# Substitutions in a minibinder against a bacterial four-helix bundle protein

The target is a four-helix bundle protein from bacteria.

Target sequence: MQDFKKLLVWQKSFDFVSAIYQHTAMYPSEEKYALISQTRRAVISISNNIAEGCGRFTQNDLVHFLQMSLGSANEVENCLLIANSLKYLSDENMNELNDRNTEIRKMMLSLIDKIRKGN

Starting binder sequence: SLKKETKDFAEEFEDLKEMAALFKIFVELHAEKSKEILEELGEEGEDIKDEFESQEKVLKKYLERLKVMIKKMDKQLKKMEKKLQ

Predicted complex (target, then binder):
């Protein structure tokens, strides 16, 4: 049961990378080495940290990598809000992407909570 | 007692095998999803290719560590079971 939740959150985070790449490709080219790069690096780090955690033998190591992934998800949220405030990203697209990011974050928090409770 | 220790070790061995099987699925799915994303993005995703390859290397390294541990535990369990006979 818990093992499938790790796979599901990883799948959602990995699919999210494609969506971020597609939307950030429409930002002004001046942002290529700024907001575009920052957002893309952060979203890749979400899935990367989940994958690293899944390969760990201890629950403490798994929690550590999930916490790093949460930090990356917070950075993605900040980048999306900045892009929206600069008008690179419409309210509708920002809300859609942020809803996916929030779902991923909530899944990771739920997993951490279950590990700490020993269930 | 050796009997209890052998039972506990065997249970740990079965748990490790289950974890390794699930992790192998993760490694395979990562490779499939990486290919799908790169095909979808085309040239725009060229810079992410190195990151996906780096992630794949990390995952494969952990899978090999699991396989080595399984082999070691299998040998040790057979040794413990032989002592009980």
């Amino acid at each position: 049961m818990q093992d499938f939740k790790k796979l599901l959150v990883w799948q959602k985070s990995f699919d999210f990378v494609s969506a971020i790449y597609q939307h950030t490709a429409m930002y002004p080219s001046e942002e290529k080495y700024a907001l575009i790069s920052q957002t893309r690096r952060a979203v890749i780090s979400i899935s990367n940290n989940i994958a690293e955690g899944c390969g760990r033998f201890t629950q403490n190591d798994l929690v550590h990598f999930l916490q790093m992934s949460l930090g990356s998800a917070n950075e993605v949220e900040n980048c999306l809000l900045i892009a929206n405030s600069l008008k690179y990203l419409s309210d509708e697209n920002m809300n859609e992407l942020n809803d996916r990011n929030t779902e991923i974050r909530k899944m990771m928090l739920s997993l951490i909570d279950k590990i700490r409770k020993g269930n | 007692s050796l009997k209890k220790e052998t039972k506990d070790f065997a249970e740990e061995f079965e748990d490790l095998k289950e974890m390794a099987a699930l992790f192998k699925i993760f490694v395979e799915l990562h490779a499939e999803k990486s290919k799908e994303i790169l095909e979808e993005l085309g040239e725009e995703g060229e810079d992410i290719k190195d990151e996906f390859e780096s992630q794949e290397k990390v995952l494969k390294k952990y899978l090999e560590r699991l396989k080595v541990m399984i082999k070691k535990m299998d040998k040790q369990l057979k040794k413990m079971e032989k002592k009980l006979q």

Every structure and binding outcome here comes from prediction, and none has been measured.

## Y62K and L66F

On the binder's second helix, Y62 rests against target G55 and hydrogen-bonds to R56, while L66 touches target F57. How do Y62K and L66F together affect binding?

Positively, the prediction says, and both carry forward. K62 forms a salt bridge with target E52, though it sits near the like-charged R56. F66 keeps the contact with target F57, where a second aromatic ring may fit well. Either substitution could account for the gain.

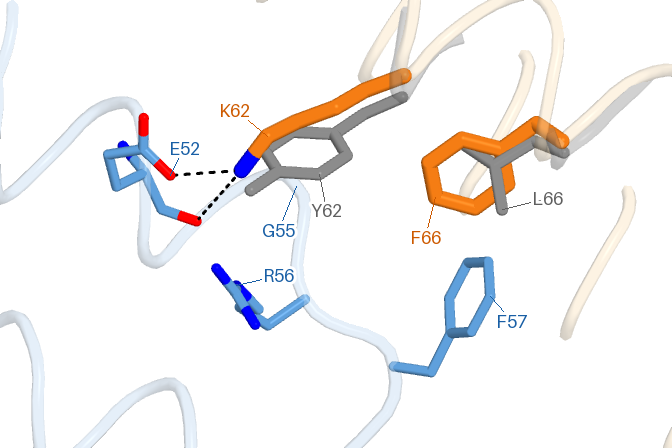
Y62K and L66F beside target E52, G55, R56 and F57, with old side chains in gray, new ones in orange and target residues in blue. Only one of the repeated predictions is pictured each time, with dashes for its possible hydrogen bonds; the text counts only contacts that most of the models share.

## M19I

Binder M19 reaches target F57 from the first helix. Does M19I weaken binding?

Yes, it is predicted to, and M19 stays. The model cannot place this design reliably. Isoleucine branches close to the backbone and may lack methionine's flexible reach.

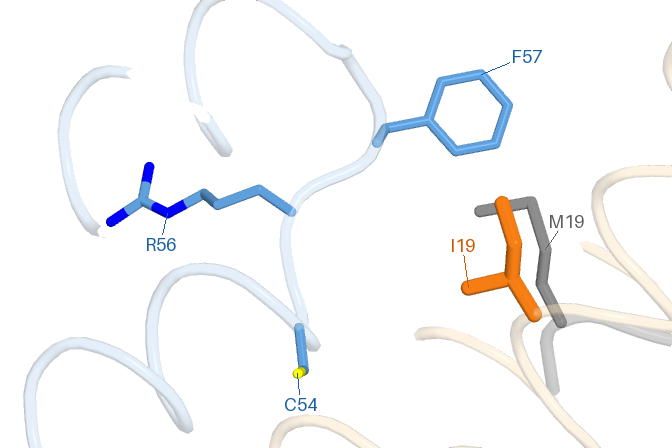
M19I near target C54, R56 and F57.

## E44V

E44, on the binder's second helix, touches target A25 and forms a salt bridge with R40. With E44V, would the binder hold on more firmly?

No, predicted binding is far weaker, with no dependable pose. A short, nonpolar side chain may be a poor neighbor for target R40, and valine also tends to destabilize helices.

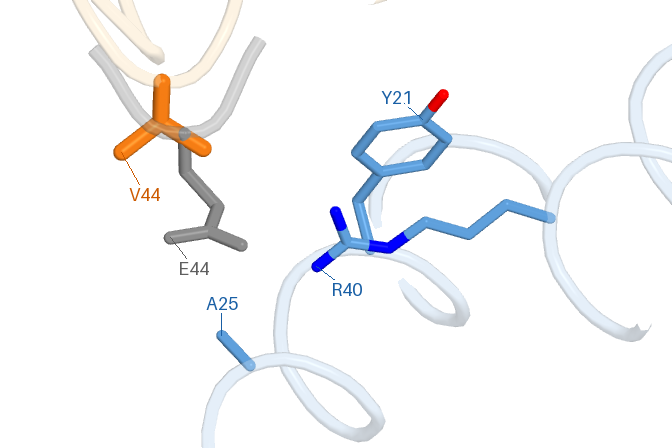
E44V laid onto the earlier pose, beside target Y21, A25 and R40.

## L41E

Binder L41, late in the first helix, lies against target Y21. Should L41E be a priority to make?

No, predicted binding falls sharply, and the binder's placement becomes uncertain. The likely cost is putting a charge where a hydrophobic side chain covered an aromatic ring.

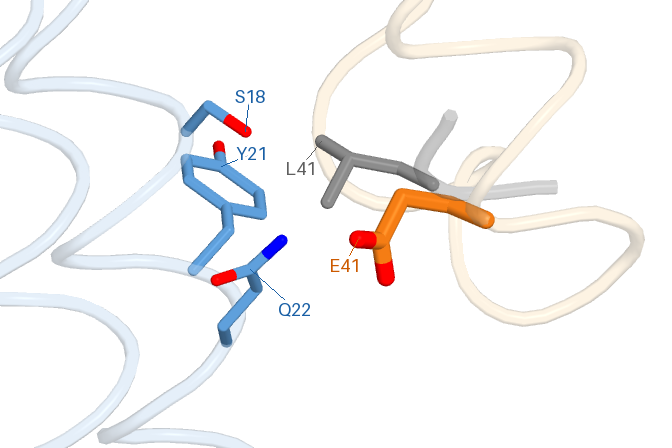
L41E beside target S18, Y21 and Q22.

## K33L and E44M

Binder K33, in the first helix, lies along target W10, Q11 and F14 and pairs with D15. Binder E44 meets target A25 and R40. What is the impact of K33L with E44M?

Most likely very negative, and no trustworthy complex emerges. Both substitutions put nonpolar groups beside charged target residues, which may explain the drop, but this design cannot divide the blame.

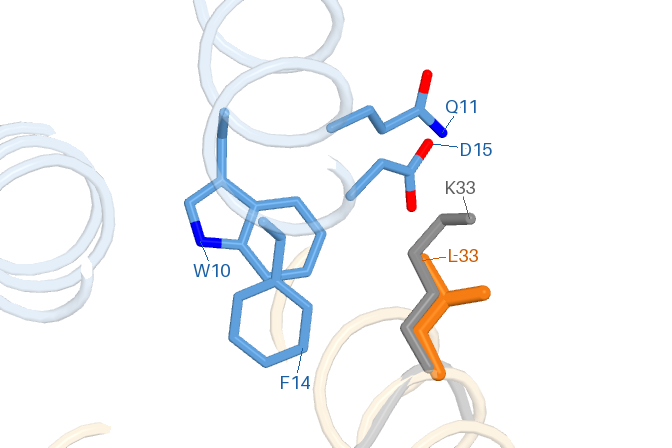
K33L laid onto the earlier pose, beside target W10, Q11, F14 and D15.

## L29F and E44V

L29, in the binder's first helix, touches target L7, W10 and Q11, and binder E44 sits by target A25 and R40. Does combining L29F with E44V weaken binding?

Yes, the predicted loss is large, and the pose is unresolved. E44V alone does similar damage, so we learn only that L29F fails to rescue it.

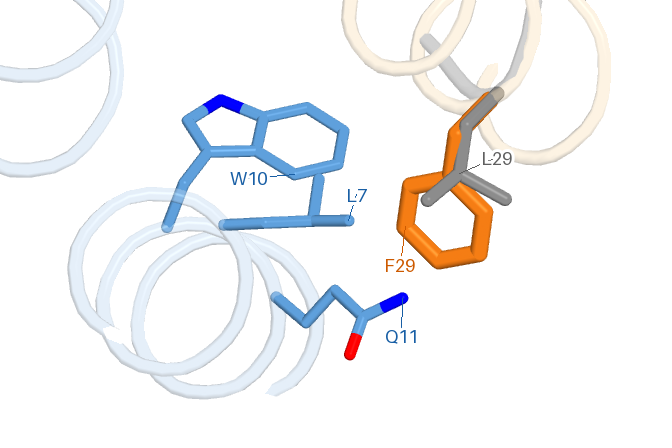
L29F laid onto the earlier pose, beside target L7, W10 and Q11.

## I37H and F52W

Binder I37 and F52 meet target F14 from different helices, and I37 also touches target S18. Would I37H with F52W give a firmer grip?

No, the expected grip is much looser, with no reliable pose to inspect. Histidine may be too polar for this patch, tryptophan too bulky, or both.

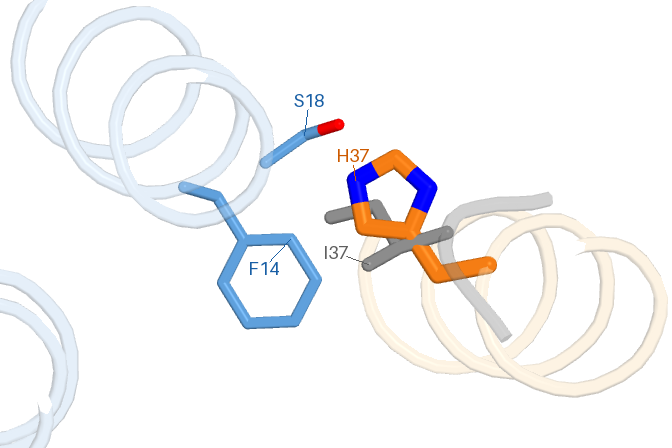
I37H laid onto the earlier pose, beside target F14 and S18.

## K33L

This design changes only binder K33, the neighbor of target W10, Q11, F14 and D15. Is K33L worth prioritizing?

No, predicted binding falls and the placement is doubtful. Lysine offers both a long hydrocarbon stem for the rings and a polar tip, a combination leucine probably cannot replace. The loss is smaller than with K33L and E44M together, suggesting that E44M does harm of its own.

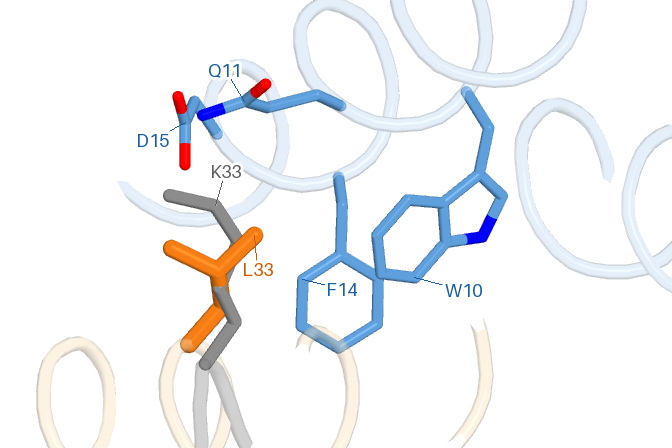
K33L beside target W10, Q11, F14 and D15.

## F23V

F23, on the binder's first helix, covers target C54 and G55. What does F23V do to binding?

The predicted effect is negative. V23 hardly reaches either residue, and new contacts from binder I25 to target L7 and binder F26 to target C54 do not compensate. Glycine has no side chain, so the binder probably has to supply the bulk here.

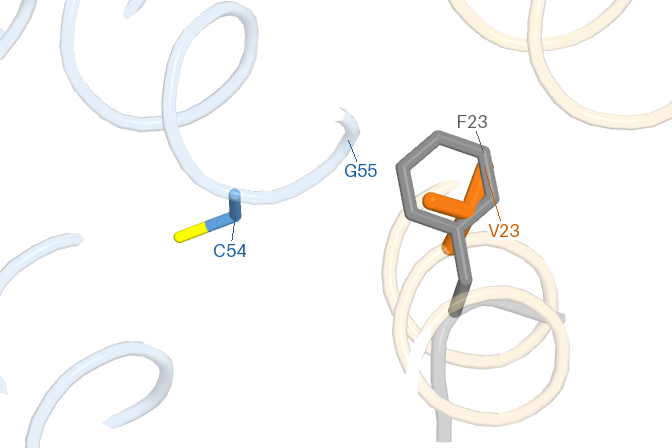
F23V beside target C54 and G55.

## I48W

Binder I48, on the second helix, nestles against target Y21 and I44. Does I48W weaken binding?

Yes, severely in the prediction, which settles on no clear pose. Tryptophan's double ring is probably too large for the space isoleucine fills.

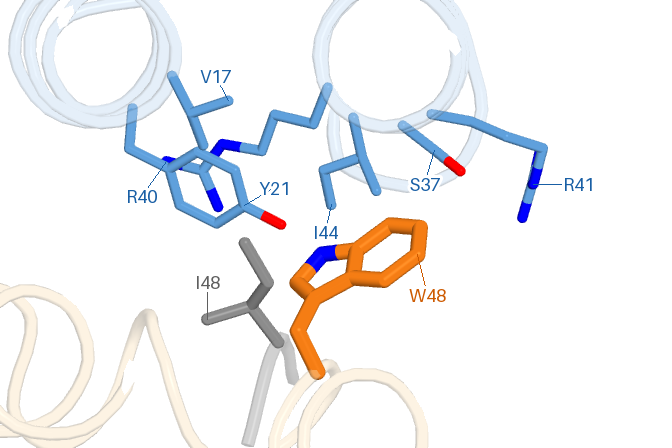
I48W among target V17, Y21, R40 and I44.

## M69Q

Farther along the second helix, binder M69 only grazes target F57. Would M69Q hold the target more firmly?

Yes, according to the prediction, and it joins K62 and F66 in the best design so far. Q69 settles against target F57, while binder L29 loses touch with target Q11. Glutamine may suit the edge of the interface because it can lie on the ring and still offer its amide to water.

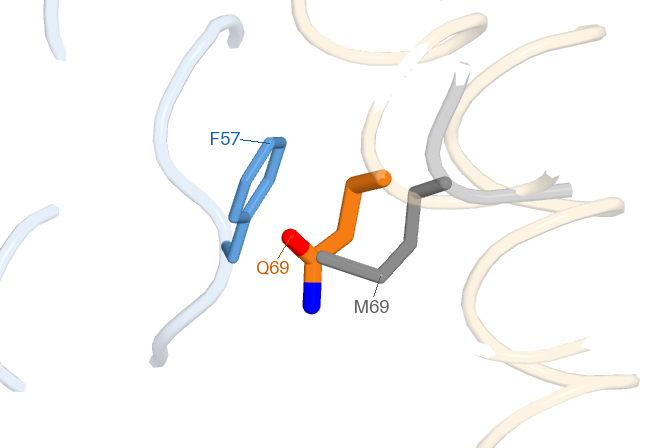
M69Q beside target F57.

## L16W

Binder L16 touches target F57 from the first helix. Should L16W move up the queue?

No, expected binding drops. W16 still meets target F57 and binder K33 picks up target Q11, but binder F66 loses target G55 and binder Q69 loses F57. The larger ring may disturb the other side chains around this loop.

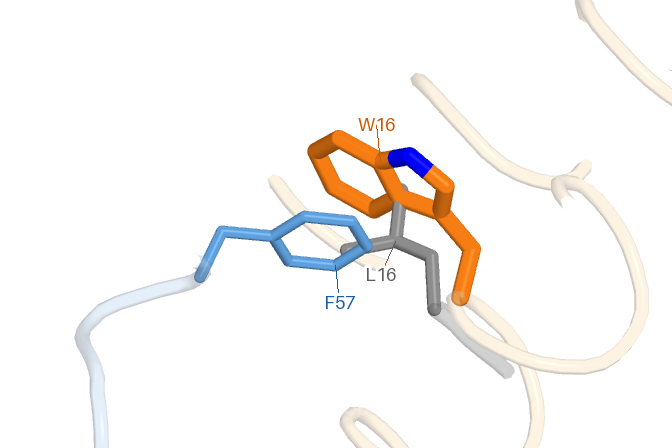
L16W beside target F57.

## I37M and K62Y

Binder I37 touches target F14 and S18, while binder K62 pairs with target E52 close to R56. How would you describe the impact of I37M with K62Y?

Strongly positive in the prediction, and both carry forward. M37 adds target V17 to its contacts. The restored Y62 hydrogen-bonds to target E52 and lies against E52, G55 and R56. Longer reach at 37 and relief of charge repulsion at 62 are both plausible reasons, and neither is tested alone.

Elsewhere, binder D47 and Q55 gain hydrogen bonds to target Y21 and the N48 backbone, respectively, and binder V58 meets target E52. Some first-helix contacts lapse, including the salt bridge from binder K33 to target D15.

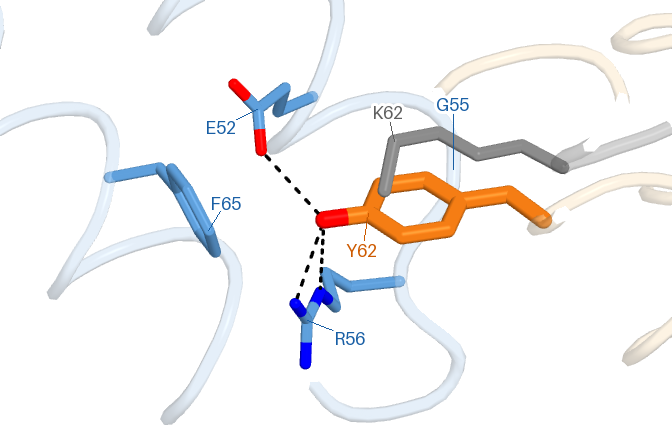
K62Y beside target E52, G55, R56 and F65.

## F26L

F26, in the binder's first helix, sits against target L7, W10 and A51. Does F26L weaken binding?

No, it strengthens predicted binding, giving the best design so far. L26 keeps those contacts and adds target C54, and binder L22 now meets target F4, K6 and L7, although binder Q55 loses its hydrogen bond to the target backbone. The smaller side chain may let the helix sit closer.

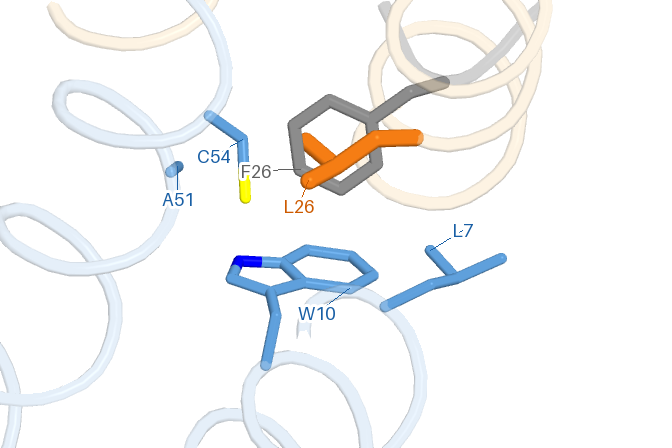
F26L among target L7, W10, A51 and C54.

## R65K

Binder R65, on the second helix, lies near another positive charge, target R56. Would R65K make the hold firmer?

No, the modelled hold is about the same, so R65 stays. K65 just brushes target F57, binder E18 gains target M1, and binder E40 loses its hydrogen bond to target S18. Trading one positive side chain for another probably changes little here.

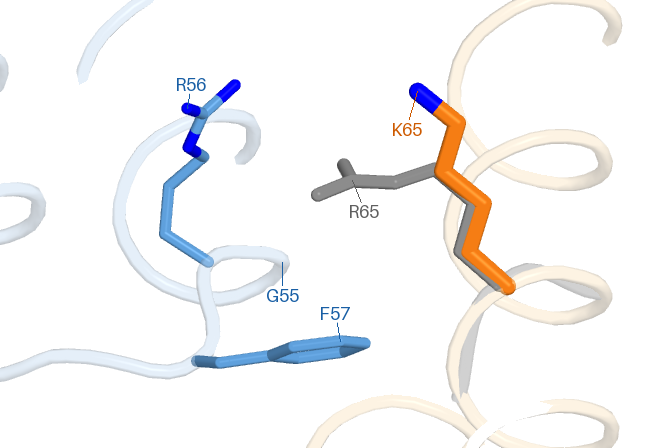
R65K near target G55, R56 and F57.

## E44Q

Binder E44 still touches target A25 and pairs with R40. Does E44Q deserve priority?

Not particularly: predicted binding is essentially unchanged, and E44 stays. Q44 keeps the contact with target A25 without the salt bridge. Valine's earlier cost therefore probably reflects shape, polarity or helix preference more than lost charge.

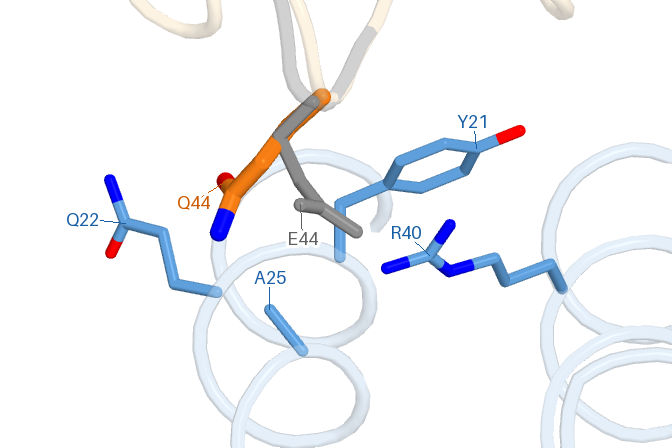
E44Q beside target Y21, Q22, A25 and R40.

## Q69K

Binder Q69 rests on target F57. What impact does Q69K have?

A negligible one, most likely, and Q69 stays. K69 also lies on the ring, suggesting that either long, polar-tipped side chain will do. Binder L41 gains target S18, while binder E40, E51 and V58 lose interactions with target S18, N48 and E52, respectively.

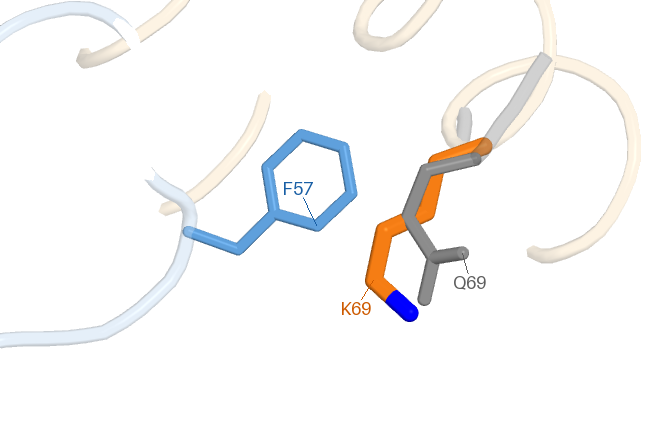
Q69K beside target F57.

## E40Y

Binder E40, late in the first helix, hydrogen-bonds to target S18 and Q22. Does E40Y weaken binding?

No, predicted binding looks unaffected, and the substitution is not carried forward. Y40 lies against the same residues, so its packing may make up for the lost hydrogen bonds.

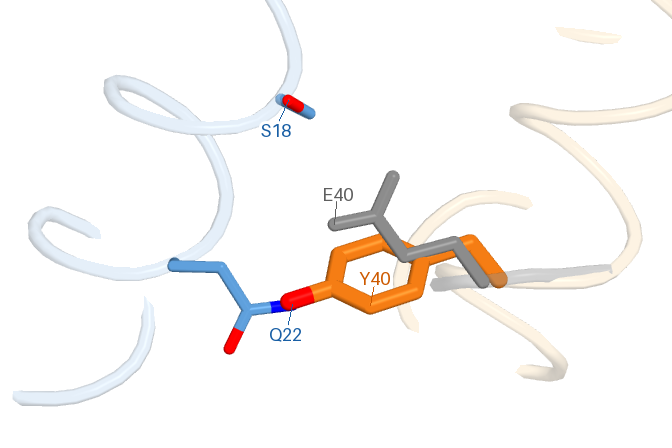
E40Y beside target S18 and Q22.

## L26F and E51F

Binder L26 contacts target L7, W10, A51 and C54. On the second helix, binder E51 touches target I44 and hydrogen-bonds to N48. With L26F and E51F, would the binder hold on more firmly?

No, far less firmly in the prediction. F26 loses target C54, and binder L22 loses target F4, K6 and L7. F51 keeps target I44 but gives up the hydrogen bond, while binder Q55 regains its own to the target N48 backbone. Undoing F26L probably explains part of the drop, and E51F may add to it.

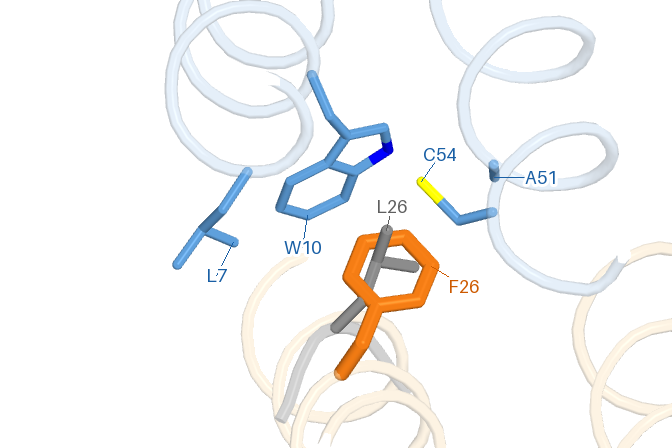
L26F among target L7, W10, A51 and C54.

## The best design overall

The best design carries F26L, I37M, L66F and M69Q, with Y62 as in the starting sequence. It is predicted to bind far better than the start, and its modelled interface is confident.

Final binder sequence: SLKKETKDFAEEFEDLKEMAALFKILVELHAEKSKEMLEELGEEGEDIKDEFESQEKVLKKYLERFKVQIKKMDKQLKKMEKKLQ

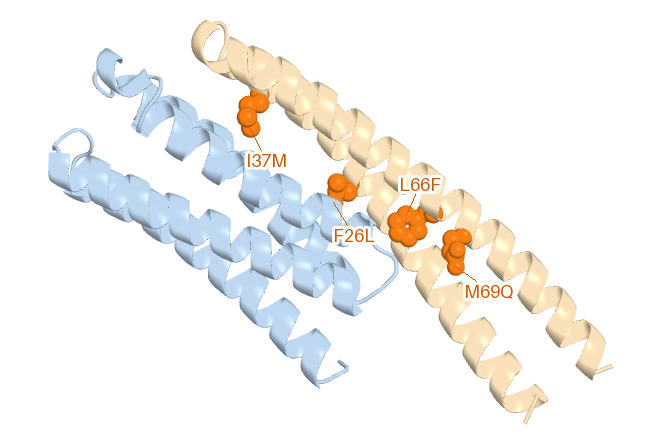
The whole final complex, with the target in pale blue, the binder in pale orange and side chains that differ from the start as orange spheres.

## What this target wants from a binder

The predictions favor a hydrophobic core of well-matched sizes. Leucine beats phenylalanine at binder 26, against target L7 and W10, while binder 23 prefers phenylalanine to valine over target C54 and G55. Binder L41 and I48 cover target Y21. Binder M37 and F52 cover target F14, though neither position is tested alone.

Around the target's R56 and F57 loop, the favored binder set is L16, M19, Y62 and F66, with a long, polar-tipped side chain at 69. The evidence for 62 and 66 comes only from paired substitutions.

Beside the target's charges, the predictions favor lysine at binder 33 and glutamate or glutamine at 44. Binder 40 and 65 tolerate the substitutions tried.

The predictions argue against tryptophan at binder 16 or 48, a negative charge at 41, side chains that branch near the backbone at 19, 23 or 44, and nonpolar replacements at 33 or 44.